# Fitting a nanobody to the toxin RelE

Our target is RelE from Prolixibacteraceae, a member of a family of bacterial toxins normally held in check by antitoxins. The site we are looking at is mostly helical, with a stretch of strand and some loops alongside, and it mixes hydrophobic and charged side chains.

Here is the target: MNDVFLLDSFKHDAKRLIKKYRSLKHELEAFISETESKGAQGVALGGGLFKARLAVRSKGKGKSGGMRIVSYQEIILASENNVIYLVAIYDKSEVSSIDSKHINQILKNFGAR

And here is our starting nanobody: QWQLVESGGGLVQAGGSLRLSCTASGFTFSDYTMGWYRQTAGNEREWVAFILSGGGTNYADSVKGRFTISRDNAKNTVYLQMNSLKPEDTAVYYCTALNYLDFEGSGRRYWGQGTPVTVSS

Modelled complex:
Amino acid sequence: MNDVFLLDSFKHDAKRLIKKYRSLKHELEAFISETESKGAQGVALGGGLFKARLAVRSKGKGKSGGMRIVSYQEIILASENNVIYLVAIYDKSEVSSIDSKHINQILKNFGAR
Amino acid sequence: QWQLVESGGGLVQAGGSLRLSCTASGFTFSDYTMGWYRQTAGNEREWVAFILSGGGTNYADSVKGRFTISRDNAKNTVYLQMNSLKPEDTAVYYCTALNYLDFEGSGRRYWGQGTPVTVSS
Repeated sequence: MNDVFLLDSFKHDAKRLIKKYRSLKHELEAFISETESKGAQGVALGGGLFKARLAVRSKGKGKSGGMRIVSYQEIILASENNVIYLVAIYDKSEVSSIDSKHINQILKNFGAR
Repeated sequence: QWQLVESGGGLVQAGGSLRLSCTASGFTFSDYTMGWYRQTAGNEREWVAFILSGGGTNYADSVKGRFTISRDNAKNTVYLQMNSLKPEDTAVYYCTALNYLDFEGSGRRYWGQGTPVTVSS
């Protein structure tokens, strides 16, 4: 089992998006539970970062048209379990891409970089 | 304030069945992911199964096809039906509750006190 923590940046955007997309709380619940059991999801971006696609039923679109979650995985050398931080969530229809400088600043402020 | 009360543990022969129950109070049960972990002596707690607030289920590979998690929101109760029990299923079983999206609260996982299960060969 991995430890999963939601950064304040993630919580802030998640609260807004849950109000906008009614089903999102269910998709997020499933995503976090799977991250605990199997680790960071999606494609590796380097530097411990991952970007996952999340299908949101109330948007009426598949994973390619849905949301994105950026996570940071910290490797714990003496353990089979890792620590995973959920850093950002964004709606692809609102934002075409997430700024890597913004992600790095969030991690730097948190003390992960 | 909150409470998780497990029951249904005990001694059973290999190949047998047990049904664990966990009754919750002190929080809005229907908003929570409910789950079971187990722990053998000298080891860390091991994930067994979760049932999401929306009813989706997930299982550890070691129990898939043998264990079934379910919930009854009207009774604030989660169940673990354990079939085809093996000696390696011997453990203390813990009920857990977590609302992953409780951003305003502590966000902590609640734990029951545990119910022991012994599977004899």

Numbering runs sequentially along each chain, with no antibody scheme applied. Every structure and binding effect here is computed rather than measured, and may be mistaken.

Each mutant is built on the best design so far, the incumbent, and compared with it. We begin with the starting nanobody, which cannot be placed reliably on RelE.

## 1. L52K + E104D

We put a positive charge in place of a CDR2 leucine and shorten an acidic side chain in CDR3. What the old residues touch is unknown. Predicted binding is reduced. The mutant's placement is uncertain too, so contacts offer no explanation.

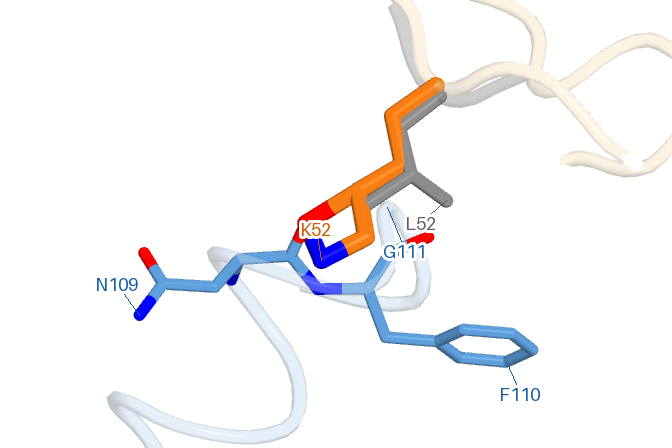
L52K near target N109, F110 and G111, with the old binder laid onto the new pose; the old side chain is gray, the new one orange and the target blue. Only one of the repeated predictions is pictured each time, with dashes for its possible hydrogen bonds; the discussion ignores those that don't recur across predictions.

## 2. T33Y + E104Y

Next, tyrosines replace a small CDR1 threonine and that same CDR3 glutamate, neither with known partners. This mutant is inferior by the score. Aromatic rings offer plenty of surface to bury, but no dependable interface emerges.

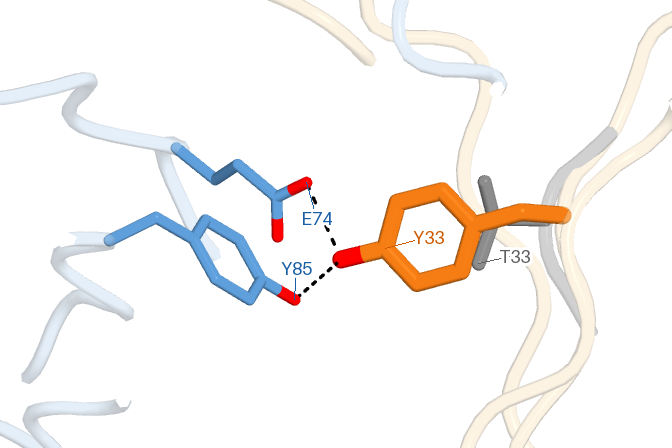
T33Y near target E74 and Y85, with the old binder laid onto the new pose.

## 3. T33H + F103Y

Now the threonine becomes histidine, and a CDR3 phenylalanine gains a hydroxyl group. Again we have no earlier contacts to guide us. The pair is predicted to be damaging, and the complex is too uncertain to tell us why.

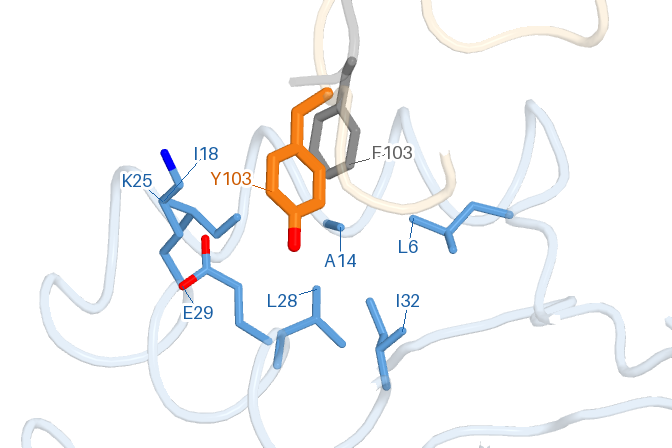
F103Y among target L6, A14, I18, K25, L28, E29 and I32.

## 4. G54N + F103W

Here a flexible CDR2 glycine acquires an amide side chain, while the CDR3 ring grows into an indole. Predicted binding is weaker. Either loop could be disturbed, and we have no trustworthy geometry to decide between them.

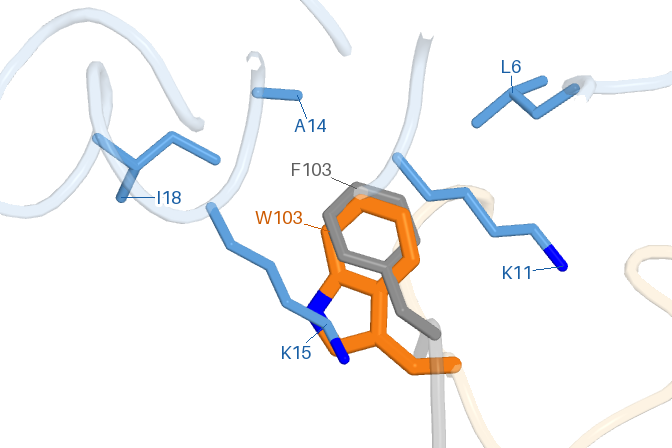
F103W beside target L6, K11, A14, K15 and I18.

## 5. D31T + Y32T

Both substitutions fall in CDR1, where threonines replace a negative charge and an aromatic ring. By the score, the result is inferior. The nanobody still has no definite position on the target, so the cause stays open.

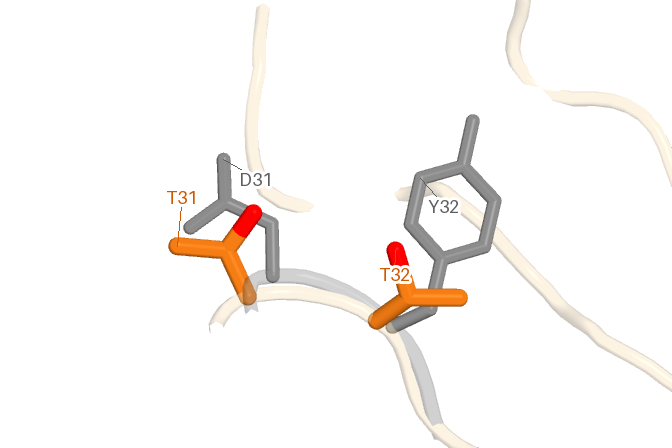
D31T + Y32T, with the old binder laid onto the new pose and no target residue near enough to draw.

## 6. Y32H + F103L

This time the CDR1 tyrosine becomes a smaller ring, and the CDR3 phenylalanine becomes a branched aliphatic residue. We see reduced predicted binding. Leucine preserves hydrophobic character, but without a credible complex we cannot judge its fit.

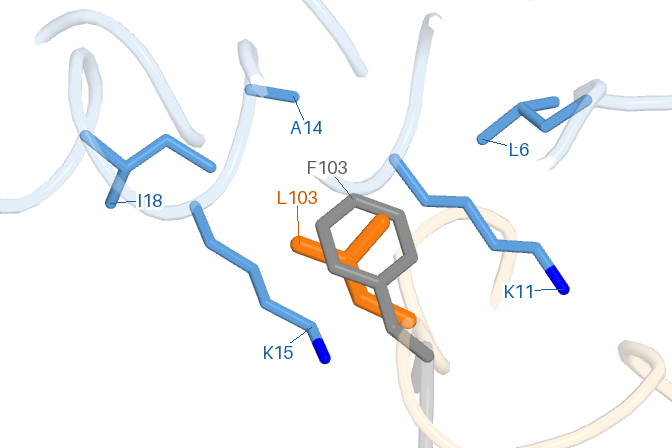
F103L beside target L6, K11, A14, K15 and I18.

## 7. L52Y + S53H

Two neighbours in CDR2, their partners unknown, both take on larger, ring-bearing side chains. The change is predicted to be damaging. No reliable contacts account for it, and the starting nanobody remains the incumbent.

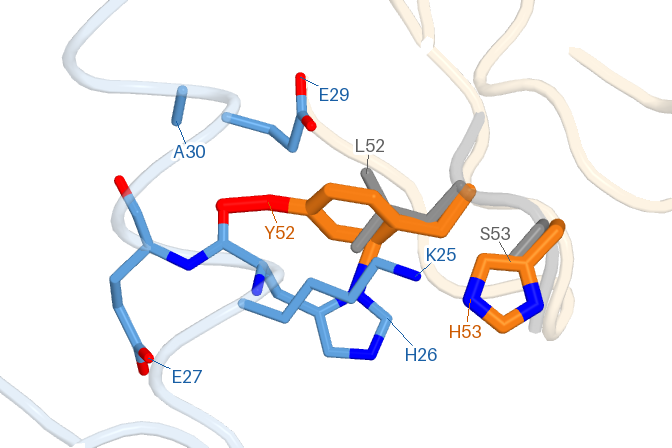
L52Y + S53H near target K25, H26, E27, E29 and A30, with the old binder laid onto the new pose.

## 8. L98N + Y100R

In CDR3, a leucine becomes a polar asparagine and a tyrosine becomes arginine. Neither old residue has contacts we can assign. Predicted binding is greatly improved, and this mutant becomes the incumbent.

Now we have an interface to read. Binder R100 forms a salt bridge with target E36, lies against I32 and hydrogen-bonds to the backbone of V4. Arginine suits such a spot, having a hydrocarbon stem and a charged tip. Binder N98 only grazes target E36. That suggests arginine contributes more, but the substitutions arrive together, and N98 could help by shaping the loop. We carry both forward.

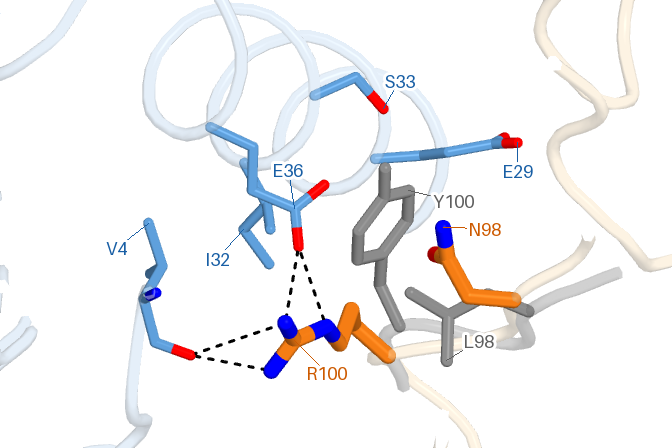
L98N + Y100R with target V4, E29, I32, S33 and E36.

## 9. G54K + F103A

In the incumbent, G54 just brushes target E29, while F103 nestles among target L6, K11, A14, K15 and I18. We lengthen the first to lysine and trim the second to alanine. Predicted binding is much weaker.

The nanobody shifts to a different pose, and neither new residue holds a lasting contact. Losing the ring's hydrophobic packing is a likely cause, though the lysine may share the blame.

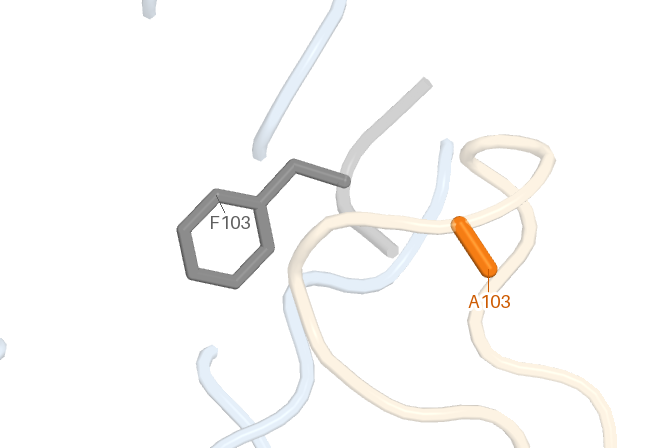
F103A, with the old binder laid onto the new pose and no target residue within drawing distance.

## 10. L52Y + R109Y

Binder L52 rests against target E29 and A30, and R109, in CDR3, makes a salt bridge with target E36. Both become tyrosine. The mutant is far inferior by the score.

Yet its contacts look respectable. Y52 keeps the leucine's partners and adds target S33, Y109 leans on target E36 and hydrogen-bonds to it, and binder L101 reaches target I32. Perhaps a neutral hydrogen bond cannot replace the charge pair, or tyrosine fits position 52 poorly. The added contact does not rescue the design.

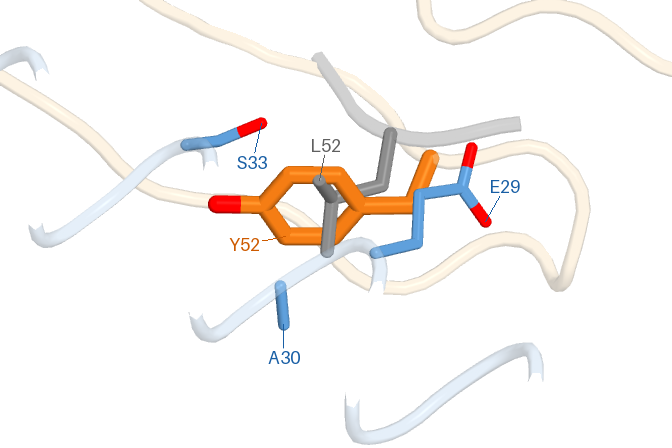
L52Y against target E29, A30 and S33.

## 11. F50L + R100Y

F50, in CDR2, covers target S33 and E34, and R100 spans target V4, I32 and E36. We shrink the former and return the latter to tyrosine. This is predicted to be severely damaging.

L50 only skims target M1 and S33. Y100 lies along target E29, I32, S33 and E36 and hydrogen-bonds to E36, but the salt bridge and the link to V4 are gone. In the framework, W47 leaves target S37 and K38 for M1, which binder Y37 no longer touches. Looser anchoring at both substituted positions is a plausible reading.

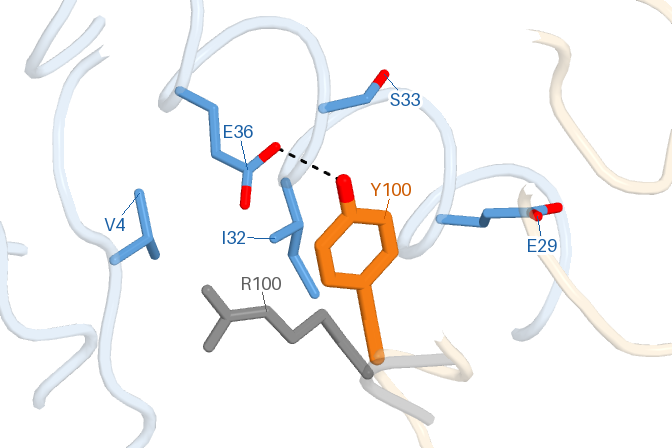
R100Y with target V4, E29, I32, S33 and E36.

## 12. L52F + R109S

Phenylalanine replaces the leucine on target E29 and A30, and serine replaces the arginine paired with target E36. Predicted binding is sharply reduced, and the nanobody can no longer be placed with confidence. As in mutant 10, we have both enlarged position 52 and removed the charge at 109, so we cannot separate those explanations.

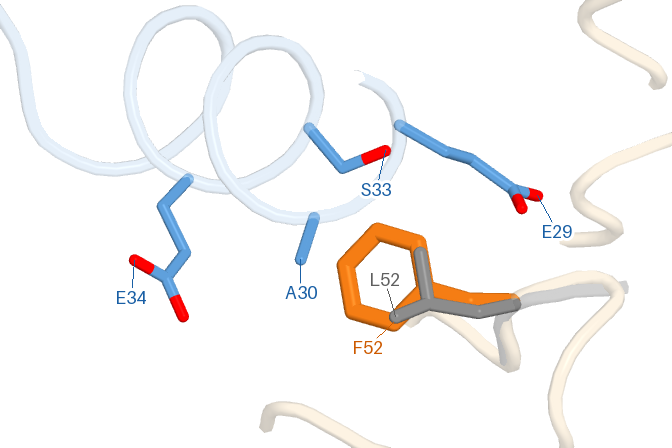
L52F near target E29, A30, S33 and E34, with the mutant laid onto the incumbent's pose.

## 13. T33S + F103Q

Binder T33 hydrogen-bonds to target E29, and serine keeps its hydroxyl. F103, seated between target L6 and the helix bearing A14 and I18, becomes glutamine. By the score, this is far inferior, with no dependable pose. A polar amide probably serves that hydrophobic patch badly, although the threonine's lost methyl group may also matter.

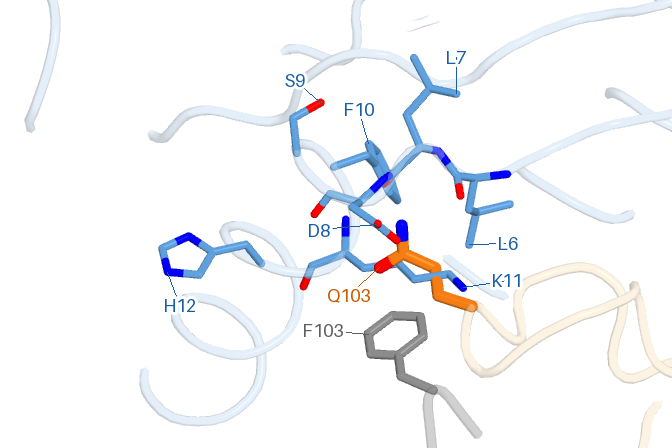
F103Q near target residues L6 through H12, with the mutant laid onto the incumbent's pose.

## 14. F50R + L52Y

These CDR2 residues sit along one target helix, F50 at S33 and E34, and L52 at E29 and A30. They become arginine and tyrosine. Predicted binding is far weaker, and the placement becomes doubtful. Nearby glutamates might seem to invite an arginine, but flat, nonpolar packing may count for more here. Tyrosine at 52 is also a suspect.

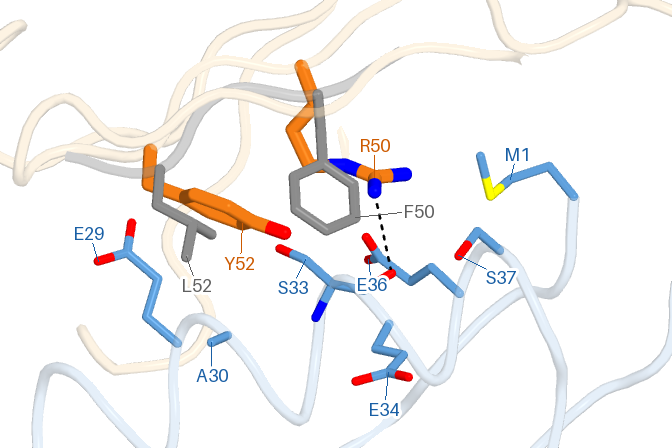
F50R + L52Y with target M1, E29, A30, S33, E34, E36 and S37.

## 15. Y32F + F103R

Binder Y32, which makes only glancing contact with target E29, loses its hydroxyl. F103, on the patch around target L6 and I18, becomes arginine. The pair is predicted to be highly damaging, and no clear binding mode survives. We can guess that a positive charge is unwelcome on a hydrophobic surface flanked by target K11 and K15.

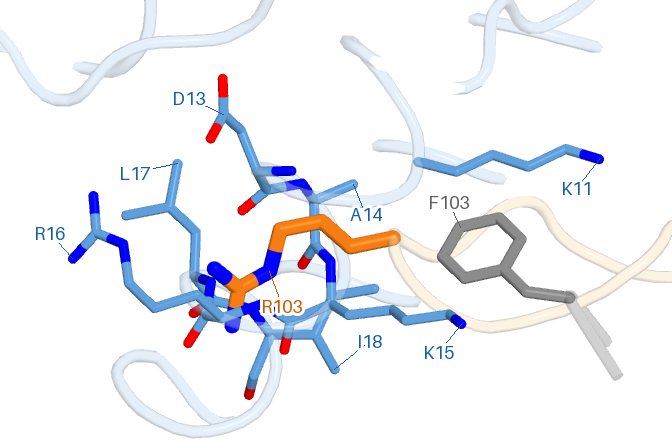
F103R near target K11 and D13 through I18, with the mutant laid onto the incumbent's pose.

## 16. L101I + E104K

In CDR3, L101 fits against target K25, L28 and E29, while E104 has no consistent partner. We move the leucine's branch point and reverse the glutamate's charge. Predicted binding is greatly reduced.

There are no reliable new contacts to inspect. Isoleucine, branching close to the backbone, could distort the loop, or the new lysine could be repelled by target lysines such as K15.

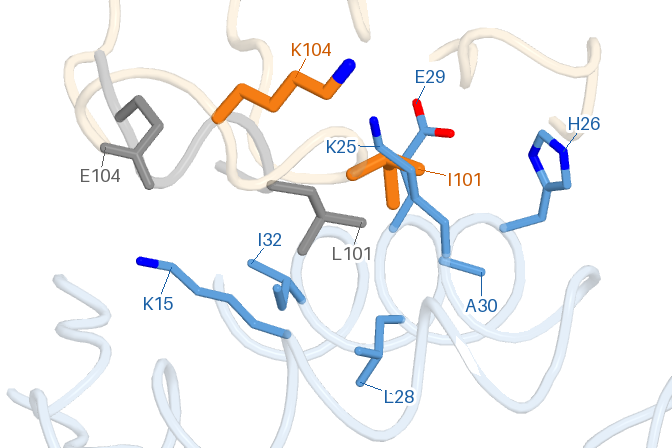
L101I + E104K near target K15, K25, L28, E29 and I32, with the mutant laid onto the incumbent's pose.

## 17. F50W + R100H

We enlarge the ring lying over target S33 and E34, and put histidine in place of the arginine that engages target V4, I32 and E36. The mutant is superior by the score and becomes the incumbent, carrying both substitutions forward.

W50 stays against target S33 and hydrogen-bonds to its backbone and to S37. H100 gives up the salt bridge and the V4 bond, but hydrogen-bonds to target E36 and touches L6 and I32. Binder L101 also picks up target I32.

The indole seems to combine packing with polar bonding. Histidine, like arginine and unlike the tyrosine of mutant 11, links the target's helix to its strand. Either substitution, or both, could supply the gain.

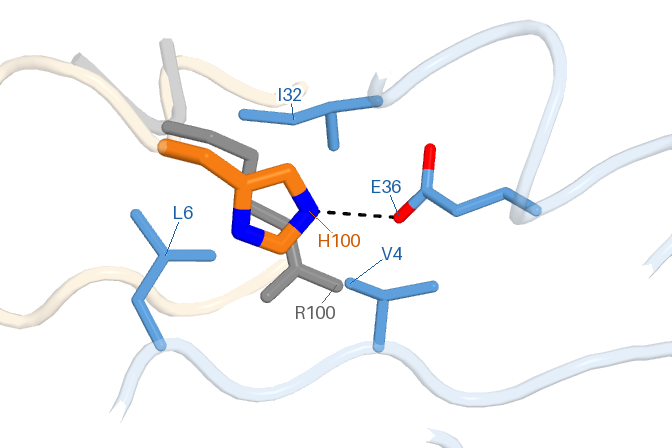
R100H with target V4, L6, I32 and E36.

## 18. T33R + L101G

Binder T33, hydrogen-bonded to target E29, becomes arginine. L101, now against target K25, L28, E29 and I32, becomes glycine. Predicted binding is much weaker, and the pose is no longer trustworthy. Glycine removes a hydrophobic side chain and probably loosens CDR3, while arginine may be too long for the threonine's place.

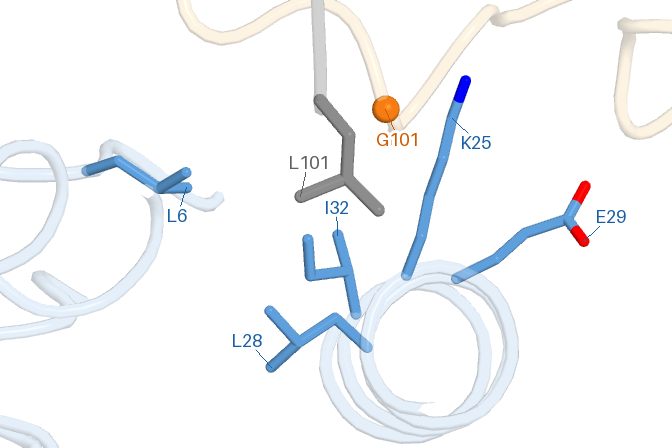
L101G with target L6, K25, L28, E29 and I32.

## What RelE wants from a binder

The best design overall is mutant 17, which carries F50W + L98N + Y100H relative to the start. Its predicted binding is far stronger than the starting nanobody's, and its interface is modelled with confidence.

Here is its sequence: QWQLVESGGGLVQAGGSLRLSCTASGFTFSDYTMGWYRQTAGNEREWVAWILSGGGTNYADSVKGRFTISRDNAKNTVYLQMNSLKPEDTAVYYCTANNHLDFEGSGRRYWGQGTPVTVSS

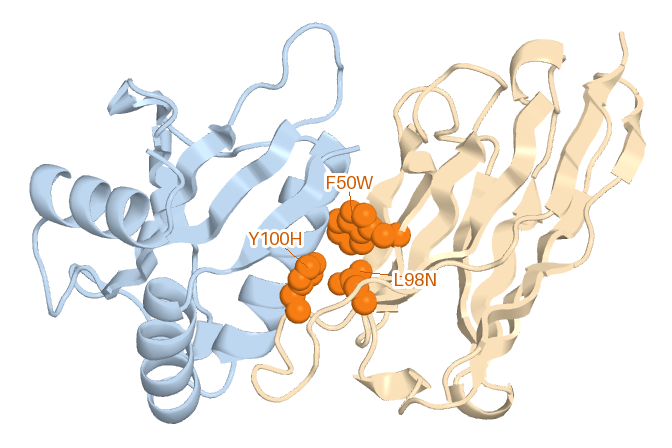
The whole final complex, with the target pale blue, the binder pale orange and the side chains of F50W + L98N + Y100H as orange spheres.

Every mutant changes two residues, so our lessons about single positions are inferences. First, the predictions favor hydrophobic anchors in CDR3: F103 on the patch around target L6, A14 and I18, and L101 beside target L28 and I32. At binder position 100, they favor histidine or arginine, each seen alongside N98, which bond to target E36 while reaching the strand.

Second, they favor polar partners for the target's charges. Binder T33 and S53 hydrogen-bond to target E29, and binder N58 to target E34. Binder R109 pairs with target E36 and, in this final model, binder E104 with target K15.

Third, they favor an aromatic residue at binder position 50, with tryptophan in the best design, and a modest leucine at 52. The framework extends that surface, with W47 on target S37 and K38, and Y37 and W111 on target M1.

What should we avoid? The predictions go against every mutant that replaces the binder's F103, L101, L52 or T33, removes the charge at 109, or takes the ring from 50. Even conservative swaps appear among them. What they favor for this site is closely fitted hydrophobic packing, with hydrogen bonds and salt bridges arranged around it.